A phenylalanine in a surface loop, flanked by charged side chains, marked the binding site on the target, N(4)-acetylcytidine amidohydrolase from Serratia proteamaculans. A 93-residue minibinder met this site mainly through two helices.

Target sequence: MSREITFFSRFEQDILAGRKTITIRDASESHFQPGEVLRVSRNEDNVFFCQIEVLSVTPVRLDGLTEQHARQENMSLGELKQVIKEIYPGLDELFVITFAKR

Starting binder: GVELEGELTRRFFMLAEIAETAVNRLSSFRRLRRAILRKEGDKEILTLEVEAEYKGKRRRYTVKEDVSGDSIYKIGRRLREAFKELKERVERE

A model of the two together, with the target as the first chain:
């Protein structure tokens, strides 16, 4: 199992500050287990910046995203849905990974 | 900034930002000069013009990626790998 995950560098400060506490991924990154500690690197250069502990991994459809998910992502719900559509064009099967910064 | 060519969608802006960030964080690269997003047949091709400077010499290189249907996470990983390989080439020349 992978012990690593990346985020785009623009989210680094939100993760470090605890303002972003979930990430929404496709099935290829849905195999993490609660309690698993992941090494976090910036997607753009693979430079490590923190560790997170996985708290849960829950399937969701795009139209099932809620205001709570948006708050946990530190953005509006409209923005969240649009960002996910751009990251995963045409994909509707998604997974909410809830995490805590270690 | 980066010169953008193509339809200016949110997806294109996200790809350009990722590429510029990657280039700015690697030594031997000075800047991402230009990003082009175009359909070529049934594929969507991202073309990136990178200015490198190593041992006092400035050179320009082009990186092309098929970005059709892939997640931006996967595209970012491929860009990072492509820029790492390009950096090694720049430093051998």

All structures and binding changes were computed from models, and none was measured. Each step made replacements in the parent, the best binder up to that point.

## Step 1

In Arg10→Ser/Ile18→Tyr/Gly76→Phe, the original arginine lay against target Gln82 and Glu86, the isoleucine met Phe8 and Glu44, and the glycine grazed Asn43. The combination was predicted to be strongly deleterious. Ser10 hydrogen-bonded to target Glu86, Tyr18 kept the isoleucine's partners, and Phe76 reached Asn43 and Glu44. Binder Glu17 lost its salt bridge to target Arg10, perhaps because the added rings shifted the helices.

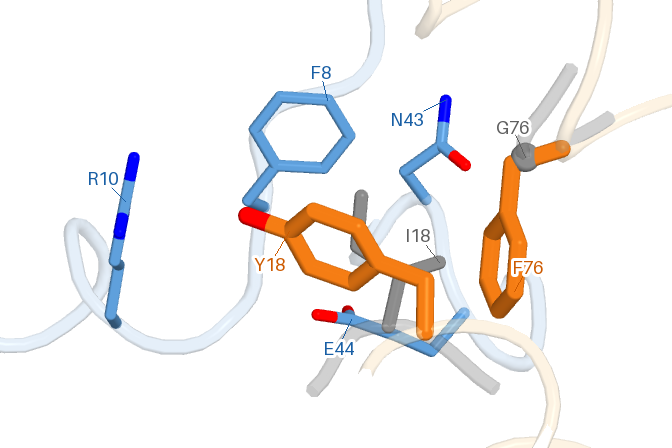
Ile18→Tyr/Gly76→Phe (old side chains gray, new orange) with target Phe8, Arg10, Asn43 and Glu44 (blue). Throughout, dashed lines are the polar contacts of just the one model drawn; the text goes by what most predictions agree on, which may be fewer bonds.

## Step 2

Glu17→Trp/Arg80→Lys replaced the salt-bridge partner of target Arg10 and an arginine that bonded to the target Asn43 backbone while lying along Glu44, Asp45 and Asn46. Affinity was expected to be sharply reduced. No reliable binding arrangement emerged. Tryptophan cannot form a salt bridge and lysine lacks arginine's broad hydrogen-bonding group, so either could have contributed.

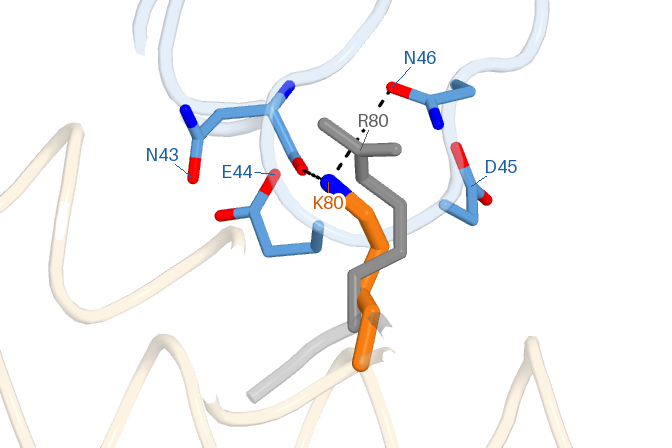
Arg80→Lys with target Asn43, Glu44, Asp45 and Asn46.

## Step 3

Of the residues changed in Glu3→Lys/Ala22→Ser/Lys84→Leu, only the alanine, in the first helix, steadily touched the target, at Glu44. The set was predicted to be beneficial and became the parent. Ser22 added a hydrogen bond to the Glu44 backbone, and binder Leu26 reached target Asp45. A small hydroxyl plausibly suited this loop, but its contribution was not isolated.

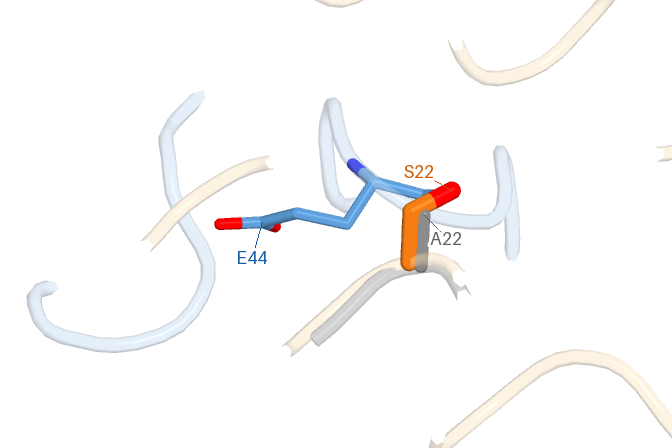
Ala22→Ser with target Glu44.

## Step 4

Before Thr21→Asp/Lys39→Arg/Ile72→Leu, the threonine touched target Glu44 and the lysine had no lasting contact. The isoleucine sat against target Phe8, Glu86 and Ile87, bonding to the last backbone to backbone. The predicted effect was neutral, and the parent stayed. Leu72 preserved these contacts, as befits a similar hydrophobic residue. Asp21 bonded to target Ser9, a gain possibly offset by repulsion from Glu44.

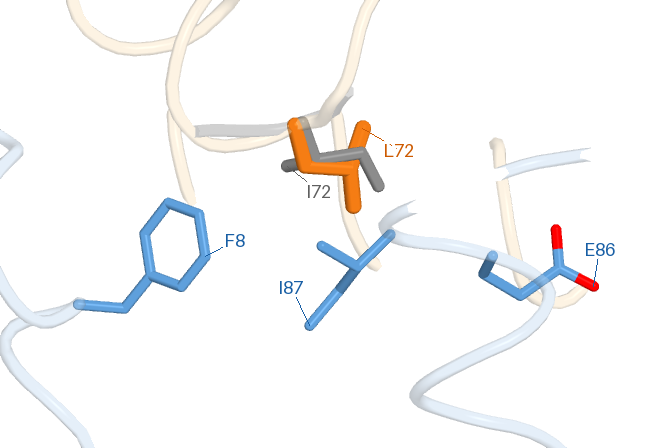
Ile72→Leu with target Phe8, Glu86 and Ile87.

## Step 5

Ser22→Ala/Phe29→Tyr removed the hydroxyl bonded to target Glu44 and altered a loop residue outside the interface. Affinity was expected to change little, and neither replacement was kept. Ala22 still touched Glu44 without the hydrogen bond, suggesting that this bond alone did not explain step 3.

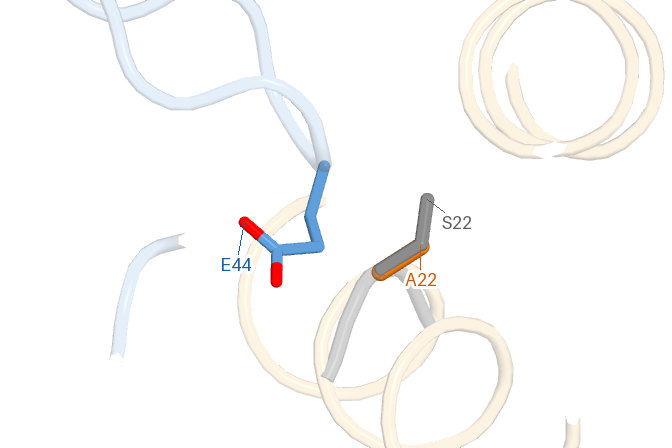
Ser22→Ala with target Glu44.

## Step 6

Ser71→Ile/Tyr73→Met changed the start of the second helix and its preceding loop. The serine touched target Tyr88, while the tyrosine nestled among target Phe8, Arg25, Ile87 and Tyr88, hydrogen-bonding to Arg25 and, through its backbone, to Asn43. The pair was predicted to destabilize the complex severely. The binder could not be placed with confidence, possibly owing to the missing ring or crowding at position 71.

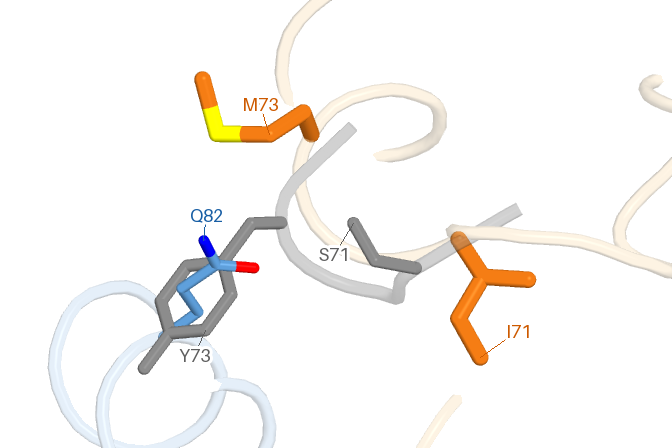
Ser71→Ile/Tyr73→Met with target Gln82, the parent overlaid on the variant's pose.

## Step 7

Met14→Tyr/Thr21→Ser/Ser22→His altered the first helix, where the methionine rested on target Glu86 and Ile87 and the other two met Glu44. It was expected to hurt considerably. Tyr14 bonded to target Arg10 but left Ile87, Ser21 only brushed Glu44, and His22 retained the backbone bond. Poorer packing may have outweighed the new polar contacts.

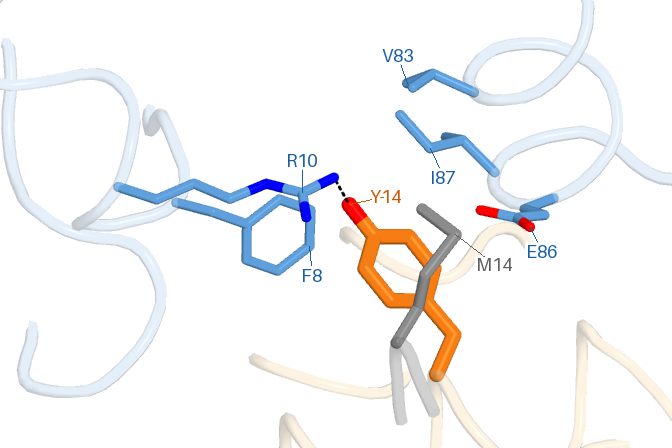
Met14→Tyr with target Phe8, Arg10, Val83, Glu86 and Ile87.

## Step 8

Lys3→Val/Leu32→Val/Ile72→Leu changed two strand residues outside the interface and the isoleucine facing target Phe8, Glu86 and Ile87. A large reduction in affinity was expected, and the model found no dependable docking. Because Leu72 was tolerated in step 4, the valines were likelier causes, perhaps acting through the binder's fold.

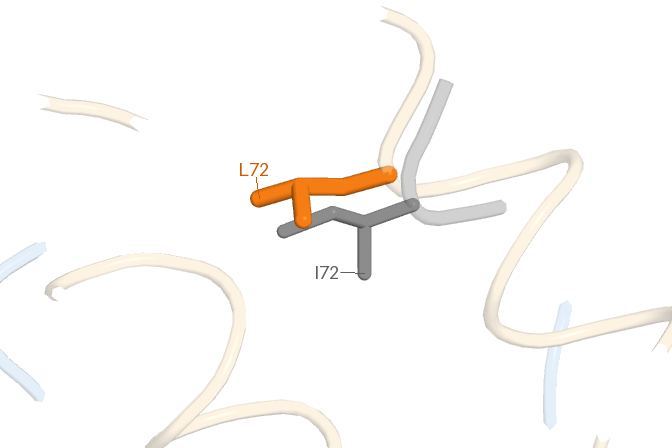
Ile72→Leu, the parent overlaid on the variant's pose, with no target residue near enough to draw.

## Step 9

Ser22→Ile/Leu84→Gln replaced the serine bonded to target Glu44 and a second-helix leucine with no steady target partner. The result was predicted to be deleterious. Ile22 touched Glu44 without bonding, and binder Arg25 and Leu26 no longer rested against target Asp45. Since alanine had been tolerated at position 22, branched bulk or the loss of Leu84 seemed likelier causes than the missing bond.

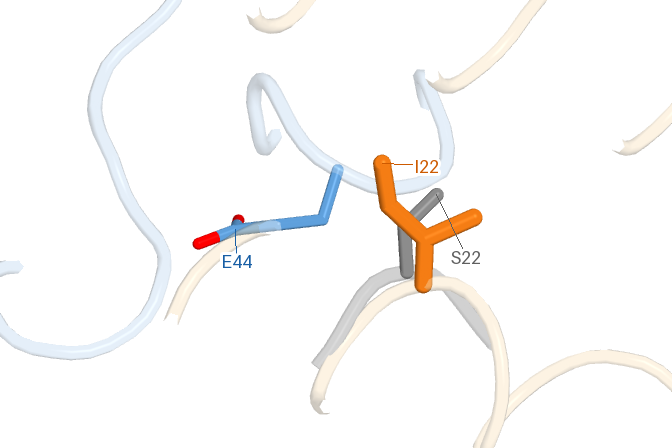
Ser22→Ile with target Glu44.

## Step 10

Arg30→Met/Lys64→Arg/Arg89→Glu involved two strand positions and one in the second helix, none in steady contact with the target. The set was expected to help slightly and was carried forward. The new residues also stayed outside the interface. Binder Ser71 regained a contact with target Ile87, but the contacts offered no clear explanation.

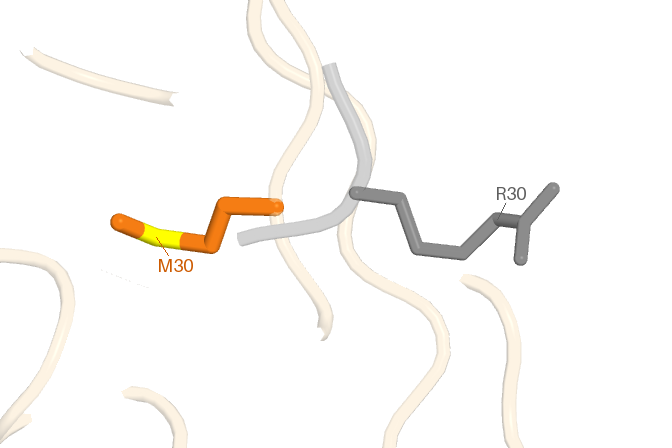
Arg30→Met, with no target residue near enough to draw.

## Step 11

Arg10→Thr/Ser71→Leu/Ile72→Leu replaced the arginine lying on target Gln82 and Glu86, the serine beside Ile87 and Tyr88, and the isoleucine against Phe8, Glu86 and Ile87. Marked destabilization of the complex was predicted, with no trustworthy placement. Shortening residue 10 echoed step 1 and enlarging residue 71 echoed step 6, so either might have been responsible.

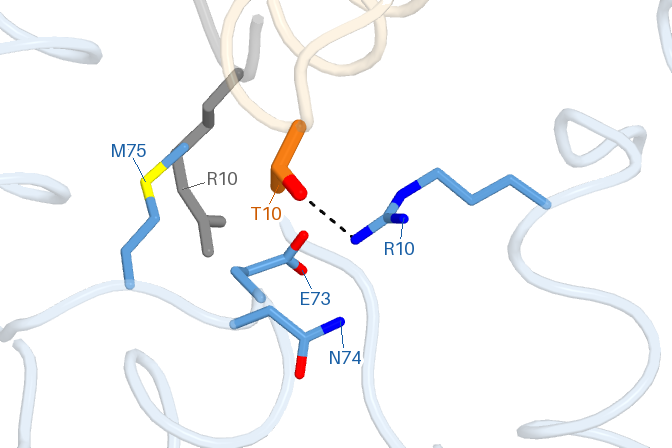
Binder Arg10→Thr with target Arg10, Glu73, Asn74 and Met75, the parent overlaid on the variant's pose.

## Step 12

Met14→Leu/Tyr73→His changed two residues touching target Ile87; the methionine also met Glu86, and the tyrosine Phe8, Arg25, Asn43 and Tyr88. The pair was predicted to be highly deleterious. Leu14 only skimmed target Arg10 and Ile87. His73 bonded to target Tyr88 instead of Arg25 and lost Ile87. Both shorter side chains probably covered the hydrophobic patch less fully.

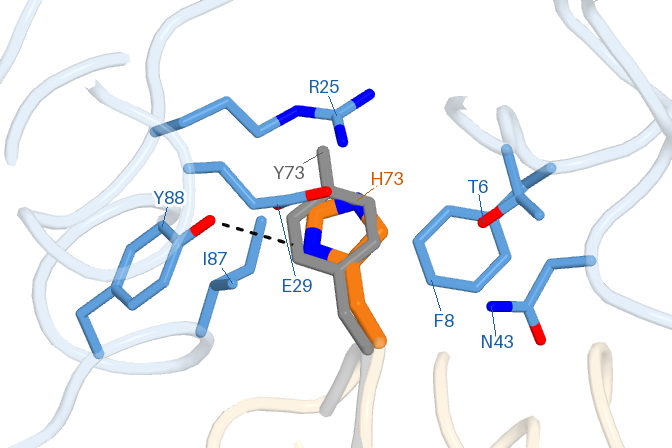
Tyr73→His with target Thr6, Phe8, Arg25, Glu29, Asn43, Ile87 and Tyr88.

## Step 13

Glu7→Met/Glu81→Asp replaced glutamates in a loop and the second helix, neither with a persistent target contact. It was expected to enhance affinity slightly and became the parent. Neither new residue engaged the target, and binder Ser71 lost its contact with Ile87, leaving the gain unexplained.

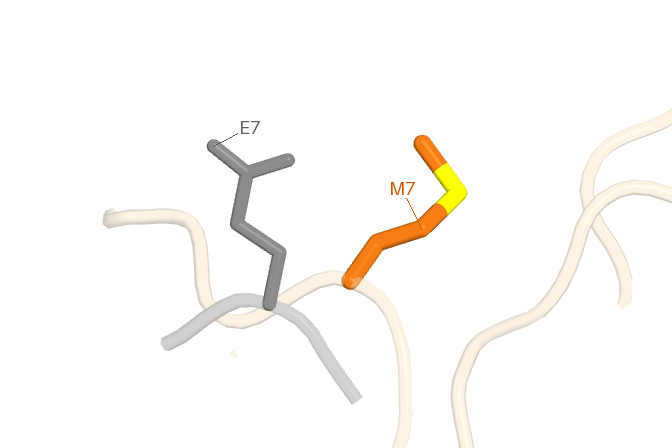
Glu7→Met, with no target residue near enough to draw.

## Step 14

Ser22→Ala/Lys39→Arg/Ile72→Leu revisited the serine bonded to target Glu44, a noncontacting strand lysine and the isoleucine beside target Phe8, Glu86 and Ile87. The prediction was neutral, so the parent was retained. Ala22 lost the hydrogen bond and Leu72 kept the isoleucine's contacts, consistent with the tolerance seen in steps 4 and 5.

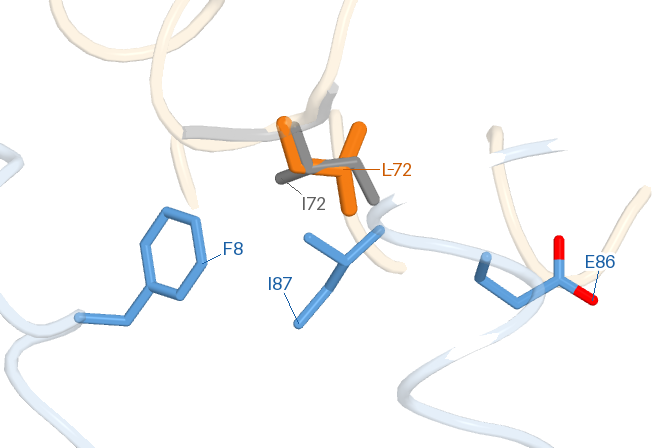
Ile72→Leu with target Phe8, Glu86 and Ile87.

## The resulting design

The best design came from step 13 and also carried the replacements of steps 3 and 10. Together they were predicted to stabilize the complex greatly relative to the start, with a confidently modelled interface.

Final binder: GVKLEGMLTRRFFMLAEIAETSVNRLSSFMRLRRAILRKEGDKEILTLEVEAEYKGKRRRYTVREDVSGDSIYKIGRRLRDAFLELKEEVERE

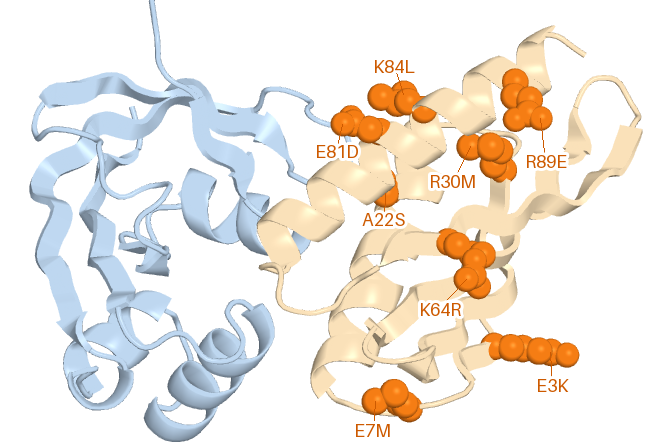
The whole final complex, with the target pale blue, the binder pale orange and side chains differing from the start as orange spheres.

The predictions favored hydrophobic coverage of target Phe8 and Ile87 by binder Met14, Ile18, isoleucine or leucine at 72, and Tyr73, which also hydrogen-bonded to target Arg25. Around this core they favored long charged side chains: binder Arg10 and Arg11 at target Glu86, Glu17 paired with target Arg10, and Arg80 along the target loop from Asn43 to Asn46. Small residues suited binder positions 22 (serine or alanine), 71 (serine) and 76 (glycine).

Designs that added bulk at those small positions, shortened Arg10, or replaced Met14, Glu17, Ile18, Tyr73 or Arg80 were disfavored, although replacements always came in combination and individual blame remained an inference. Overall, the predictions favored preserving the contact face, with every retained replacement except Ser22 lying outside it.